Researcher: The target is a DUF2262 domain-containing protein from Verrucomicrobiaceae: MPPVPHSQIFEQFVWDNELPEWSTLDGVYRGHPENEIEVALVGDSERTLDWADFLQMSEAAWHLLMAHETRMLRDFATEIHHKHQAYFGDRWKRTSEDLLSELSLRLVCFYADGSAHLWYSGTAAFNHLDVDLGLDSDLRVTEVRFDG

The starting design is a 75-residue minibinder: MSEEELFEKIDELYSLIKKTRDPEKIRDLIREYFKDPEFRDKVIEVVRRKFRLNPRAPFYYPKLFKIYRLYRKVQ

Structure prediction before any mutation:
């Protein structure tokens, strides 16, 4: 087990040597306890990592993501709405942007190559399907997927 | 157990977890499924294999890895 990373953002990490990874035991609050977000620093079994540097990069990425997350999601509102129509038909009568309010961010994975993953839980409007955003190392969204 | 059978069980378990908001009931579900050593050992095997093939495996198998993380945390 590597030394536990010190972070003022990500409180308690649990180590998993099978991946390897650090992940938070409790969420990272974003305003309210019910908005807890799990965070994982996902390692690489084939690569020696400087976990302190990885944590620092992930903290920087976290700040950027939290500052811009709503805008990032909004940029894909039309694509998300089209996928929603493909799954459910034309049941959503409000705007594509209003549909995004039915998604809640629950997990952020940071990967050793600098890429990331945002996992959203859908309400009944999504029949509780999940929506996943894949981000490249510049934190640009490159993939949107529905999981059900 | 085949990988196909594993993913069917993962989908089933994930669906049950999403229907409850009670953390204690979620822990009980995880414990109940992972009592079966065939299921437990297959989850671990597949998680290891998918991750070694692709370090971004949690993005491509999110239900599997979410369930795996729950299992590791409720022990």
């Amino acid at each position: 087990m590597p030394p536990v990373p010190h972070s003022q953002i990500f409180e308690q990490f649990v180590w998993d040597n099978e991946l390897p990874e650090w992940s938070t035991l409790d969420g990272v609050y974003r305003g309210h306890p019910e908005n807890e977000i799990e965070v994982a620093l996902v390692g690489d079994s084939e690569r020696t990592l400087d976990w302190a540097d990885f944590l620092q990069m992930s903290e920087a990425a976290w700040h950027l993501l939290m500052a811009h997350e709503t805008r990032m999601l909004r940029d894909f509102a039309t694509e998300i709405h089209h996928k929603h129509q493909a799954y459910f038909g034309d049941r959503w009568k409000r705007t594509s942007e209003d549909l995004l309010s039915e998604l809640s961010l629950r997990l952020v994975c940071f990967y050793a190559d600098g890429s990331a993953h945002l996992w959203y839980s859908g309400t009944a409007a999504f029949n509780h399907l999940d929506v996943d955003l894949g981000l490249d190392s510049d934190l640009r969204v490159t993939e949107v997927r529905f999981d059900g | 157990m085949s990988e196909e059978e594993l993913f069917e069980k993962i989908d089933e378990l994930y669906s049950l977890i999403k229907k409850t908001r009670d953390p204690e009931k979620i822990r009980d579900l995880i414990r109940e499924y992972f009592k079966d050593p065939e299921f437990r050992d297959k989850v671990i095997e597949v998680v290891r294999r998918k991750f070694r093939l692709n370090p971004r495996a949690p993005f491509y198998y999110p239900k599997l890895f979410k369930i795996y993380r729950l299992y590791r945390k409720v022990q």

How does it sit?

Modeller: Its helices lie across the target's strands and adjoining loops. Binder Phe59 settles against target His117 and Arg145, while binder Phe51 and Phe65 cover target Leu19. Around them, the binder's lysines and arginines meet acidic side chains. All structures and binding outcomes here are computed predictions, not measurements.

Researcher: What happens with methionine in place of Pro62 and alanine in place of Arg69 in the binder?

Modeller: Pro62 rests against target Asp147, and Arg69 forms a salt bridge with target Glu21. The calculation strongly disfavors the pair and gives no reliable placement. Extra bulk or the lost charge could be responsible.

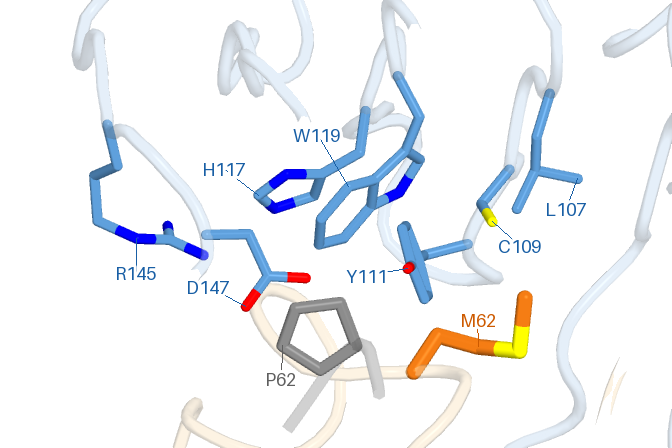
Methionine (orange) in place of binder Pro62 (gray), with target residues including Trp119 and Asp147 in blue. Here and below, any dashes link polar atoms that lie close in one sampled model; the text counts only contacts that most of the models share.

Researcher: And alanine in place of Lys18, with glutamate in place of Arg56?

Modeller: Lys18 pairs with target Asp130 and hydrogen-bonds to the target's His128 backbone; Arg56 touches target Tyr111 and bonds to Ser115. The predicted effect is strongly negative. Ala18 keeps only packing against target His128, and Glu56, still against target Tyr111, lies near Asp113. Lost bonds and charge repulsion may both contribute.

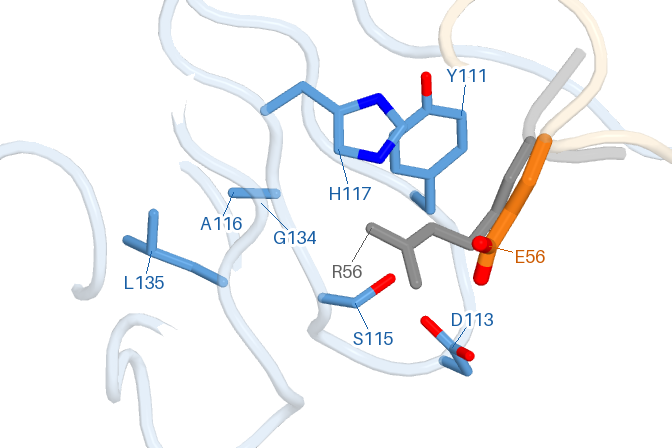
Glutamate in place of binder Arg56, near target Tyr111, Asp113 and Ser115.

Researcher: What about alanine in place of Phe59 and valine in place of Lys73?

Modeller: Phe59 lies on target His117, Asp132, Leu133, Gly134, Glu143 and Arg145. Lys73 bridges to target Glu38 and hydrogen-bonds to Ser23. This step is heavily disfavored, leaving the binder's position uncertain. Losing either the ring or the charge might explain it.

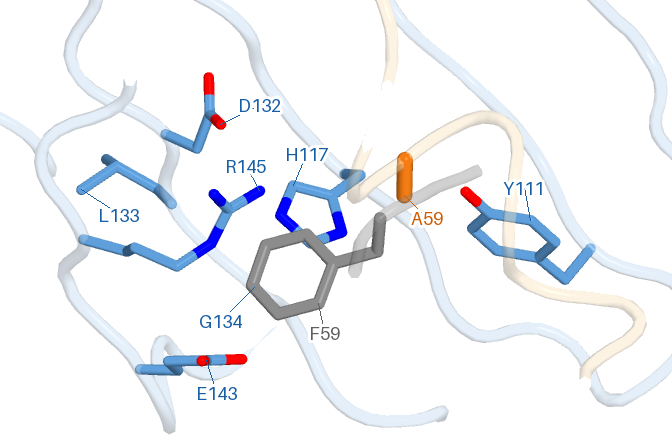
Alanine in place of binder Phe59, with target His117, Asp132 and Arg145.

Researcher: How does phenylalanine in place of Tyr14 fare?

Modeller: Tyr14 hydrogen-bonds to target Asp130. The prediction is essentially unchanged, so tyrosine stays. Phe14 leans on target Trp119 instead, perhaps offsetting the lost bond.

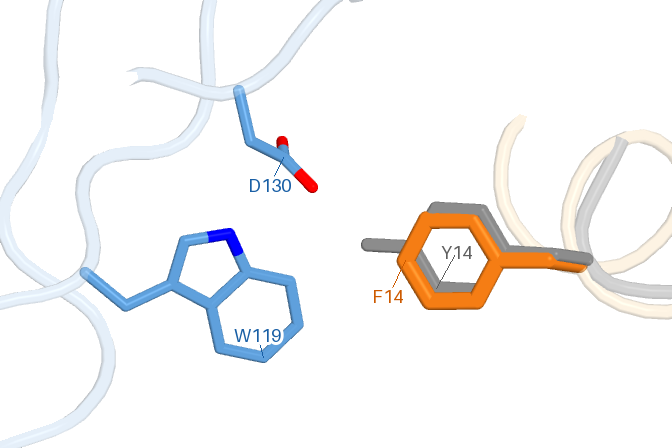
Phenylalanine in place of binder Tyr14, with target Trp119 and Asp130.

Researcher: Take tyrosine in place of Phe59, plus phenylalanine in place of Arg72.

Modeller: Phe59 occupies the patch around target His117, and Arg72 pairs with target Asp16. The effect is sharply negative in the prediction, and no dependable arrangement emerges. The added hydroxyl may fit poorly, and phenylalanine cannot form a salt bridge, but their shares are unknown.

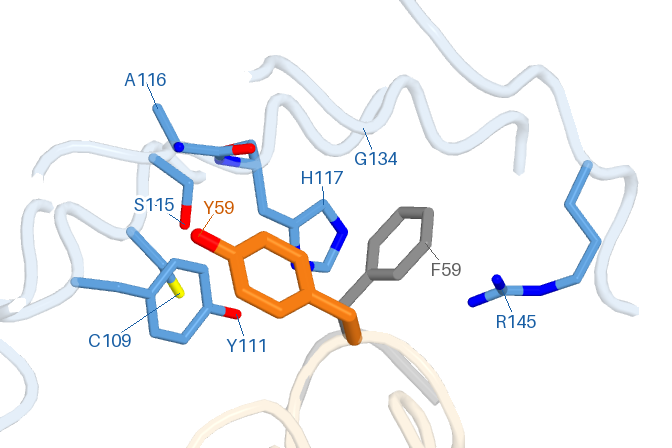
Tyrosine in place of binder Phe59, overlaid on the earlier pose near target Tyr111, His117 and Arg145.

Researcher: What of glutamine in place of Arg48 and valine in place of Phe65?

Modeller: Arg48 forms a salt bridge with target Glu18, and Phe65 covers target Leu19. The calculation strongly disfavors this step and cannot place the binder with confidence. Removing a charge and shrinking a hydrophobic side chain plausibly loosens the hold on that loop.

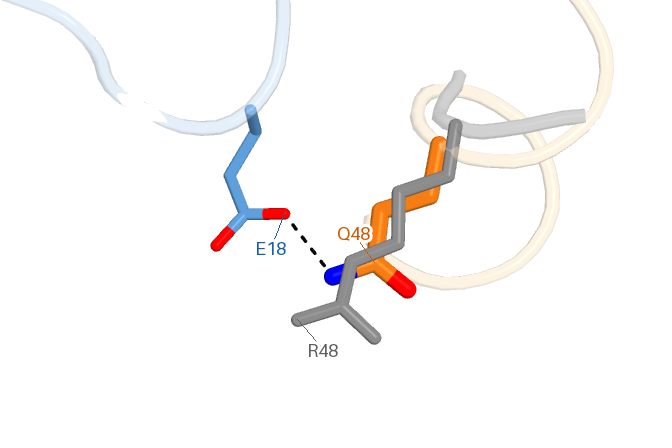
Glutamine in place of binder Arg48, with target Glu18.

Researcher: Suppose we have tyrosine in place of both Phe51 and Phe59.

Modeller: Phe51 touches target Leu19 and the stretch from Val42 to Ser45; Phe59 sits by target His117. The predicted effect is negative. Tyr51 bonds to the target backbone at Pro20 and Gly43, and Tyr59 to target Glu143, but position 59 loses its contacts with target Leu133 and Tyr111. The new bonds may not repay the cost of taking hydroxyls out of water.

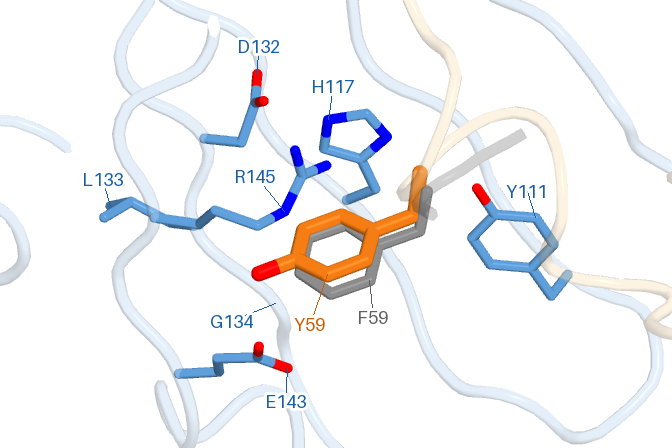
Tyrosine in place of binder Phe59, with target His117, Glu143 and Arg145.

Researcher: And tryptophan in place of Phe59, alone?

Modeller: Phe59 spans the target surface from His117 to Arg145. The calculation is indifferent, so the start remains the running best. Trp59 covers the same patch, gaining a hydrogen bond to target Glu143 and losing a backbone bond to Tyr111. The site apparently has room for a larger ring.

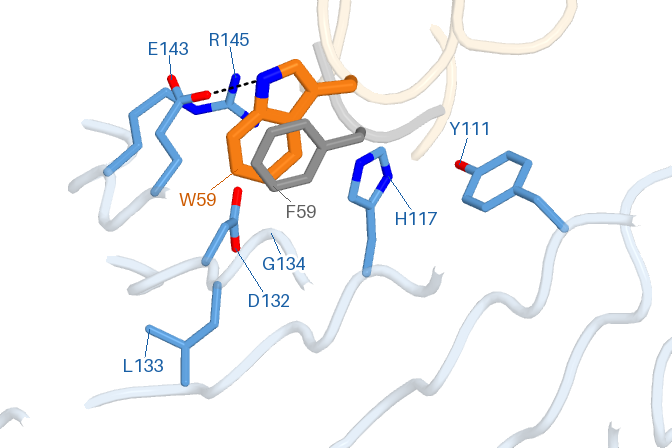
Tryptophan in place of binder Phe59, with target His117, Leu133 and Glu143.

Researcher: What does glutamate in place of Pro62 do?

Modeller: Pro62 sits against target Asp147. The change is heavily disfavored, with no trustworthy pose. A carboxylate would probably be repelled by this acidic neighborhood, though losing proline's compact, rigid shape could also matter, as it might with methionine.

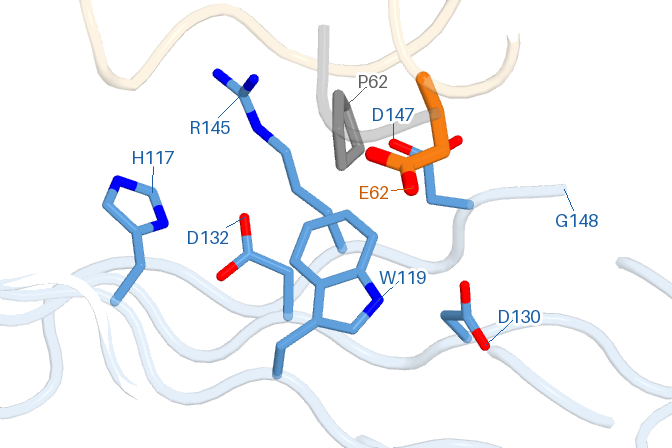
Glutamate in place of binder Pro62, with target Asp130, Asp132 and Asp147.

Researcher: How about lysine in place of Tyr60?

Modeller: Tyr60 only grazes target Glu143 and Arg145. The predicted effect is neutral, and the change is not kept. Lys60 just brushes target Arg145, suggesting that this position contributes little in this pose.

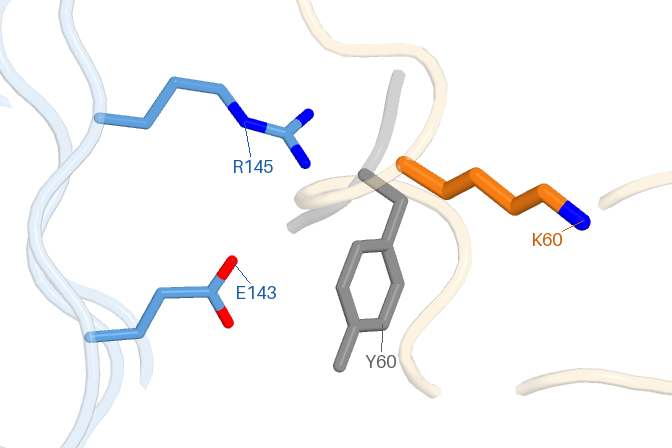
Lysine in place of binder Tyr60, with target Glu143 and Arg145.

Researcher: And valine in place of Lys50?

Modeller: Lys50 makes no lasting contact with the target. The calculation favors the change, and it enters the running best. Val50 makes no lasting contact either, so the contacts do not explain the gain.

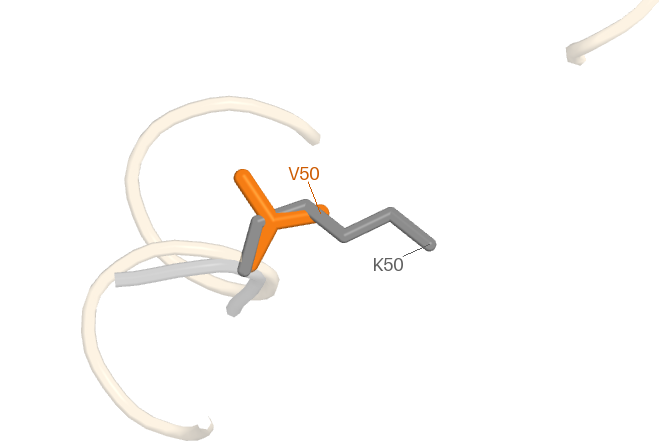
Valine in place of binder Lys50, with no target residue near enough to show.

Researcher: With Val50 carried forward, what about leucine in place of Lys18?

Modeller: Lys18 engages the target's Asp130 and His128 backbone. This is disfavored by the calculation. Leu18 merely skims target His128, Leu129 and Gly148. Like alanine earlier, it lacks the charged amine that seems to suit this spot.

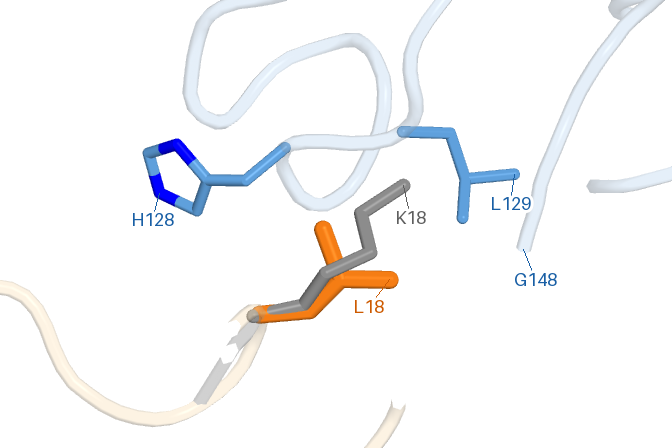
Leucine in place of binder Lys18, with the old binder overlaid on the new pose near target His128, Leu129 and Gly148.

Researcher: Consider leucine in place of Arg48 and glutamate in place of Arg69.

Modeller: These arginines pair with target Glu18 and Glu21, respectively. The predicted effect is strongly negative, and the placement becomes unreliable. Neither salt bridge can form, and Glu69 would probably face a like charge, but neither change is isolated.

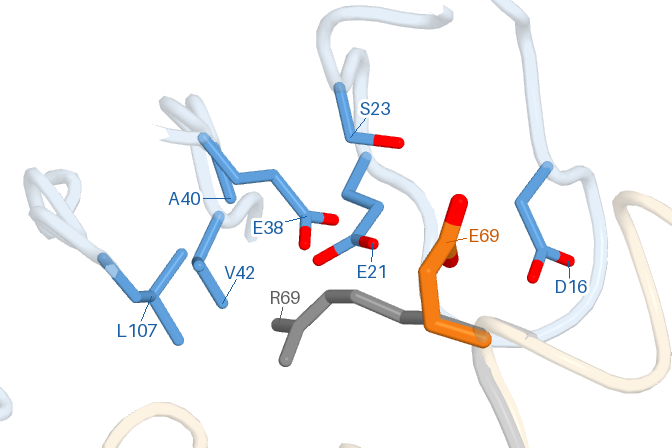
Glutamate in place of binder Arg69, overlaid on the earlier pose near target Glu21, Ser23 and Glu38.

Researcher: What follows from asparagine in place of Arg49 and arginine in place of Pro58?

Modeller: Arg49 has no consistent target partner, while Pro58 touches target Tyr111. The predicted effect is positive, and both join the running best. Asn49 remains unengaged, but Arg58 forms a salt bridge with target Glu21 and lies against Val42 and Trp119. The binder shifts: its Arg52 gains hydrogen bonds to target Asn17 and Ser45, while its Phe51 leaves target Val42 and Gly43. Arginine's reach and charge are a plausible cause, though Asn49 may contribute.

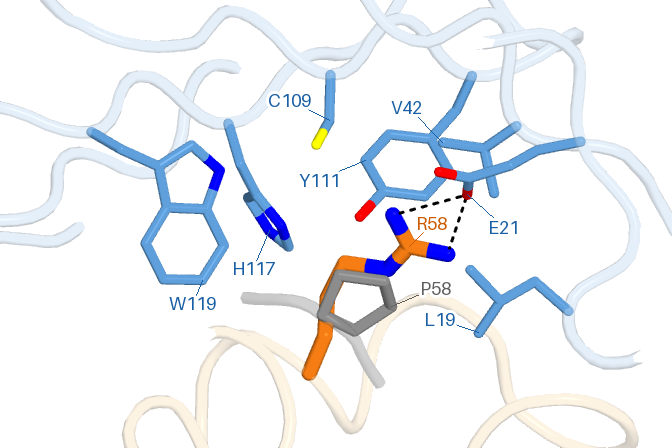
Arginine in place of binder Pro58, with target Glu21, Val42 and Trp119.

Researcher: Then tyrosine in place of Arg58?

Modeller: Arg58 contacts target Glu21, Val42 and Trp119. Against the running best, the change is strongly disfavored. Tyr58 hydrogen-bonds to target Glu21 and touches Val42, Leu107 and Cys109, but the salt bridge goes, as do binder Arg52's new bonds. A neutral ring seems a poor substitute for the positive charge.

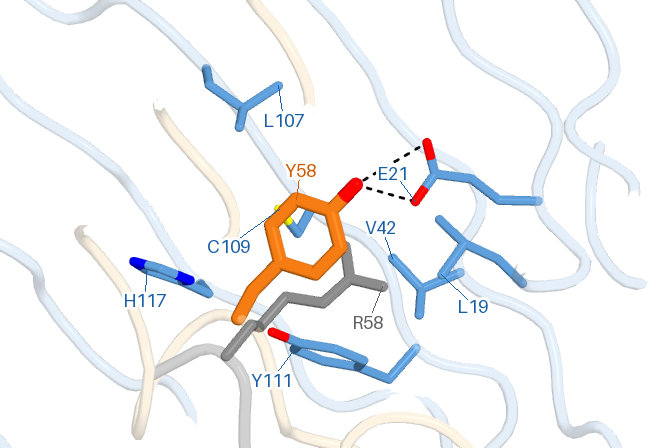
Tyrosine in place of binder Arg58, with target Glu21, Val42, Leu107 and Cys109.

Researcher: What about glutamine in place of Leu53?

Modeller: Leu53 lies at the fringe of target Ser45 and Glu46. The prediction hardly moves, so leucine stays. Gln53 is equally peripheral, which probably explains why.

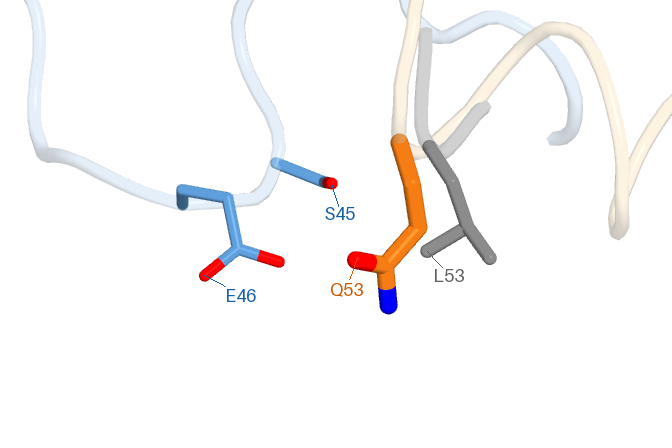
Glutamine in place of binder Leu53, with target Ser45 and Glu46.

Researcher: And leucine in place of Phe51?

Modeller: Phe51 now rests on target Leu19. The calculation disfavors the change. Leu51 keeps that contact, but binder Arg52 loses its bonds to target Asn17 and Ser45, despite some new packing elsewhere. The larger ring may support that arrangement.

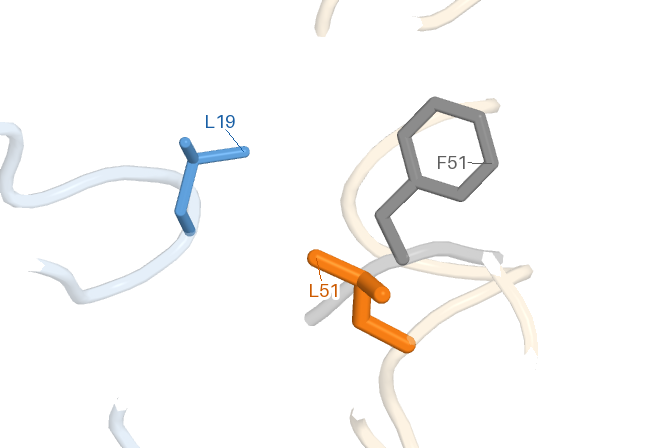
Leucine in place of binder Phe51, with target Leu19.

Researcher: Which design comes out best overall?

Modeller: The one with asparagine in place of Arg49, valine in place of Lys50 and arginine in place of Pro58. It is strongly favored over the start, and its interface is confidently predicted: MSEEELFEKIDELYSLIKKTRDPEKIRDLIREYFKDPEFRDKVIEVVRNVFRLNPRARFYYPKLFKIYRLYRKVQ

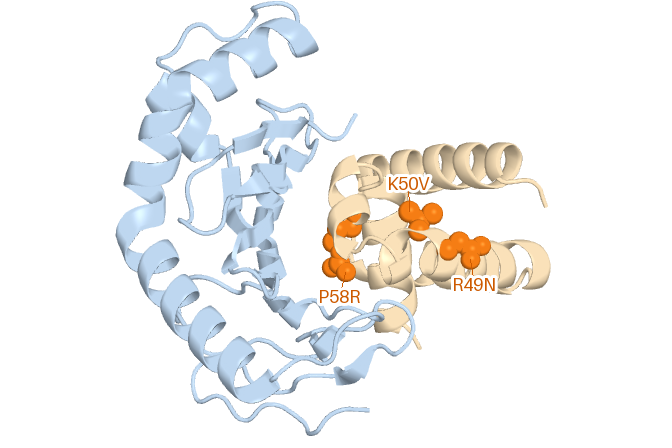
The final complex, with the target pale blue, the binder pale orange and the changed side chains as orange spheres.

Researcher: What does this target want from a binder?

Modeller: The predictions favor aromatic packing surrounded by positive charge. Binder position 59 suits phenylalanine or tryptophan against target His117 and Arg145, and position 51 prefers phenylalanine to leucine on target Leu19. In the final model, binder Pro62 and Phe65 both meet target Trp119.

Long, basic side chains are favored opposite the target's acids, most clearly Lys18 at target Asp130 and Arg58 at target Glu21. Binder Arg48, Arg56, Arg69, Arg72 and Lys73 also form modelled salt bridges, though their importance is inferred from paired changes. Binder positions 14, 53 and 60 each tolerate the one substitute tried.

The predictions argue against acidic side chains near the target's carboxylates, especially at binder position 62, and against giving up a salt bridge or broad ring contact for a new hydrogen bond.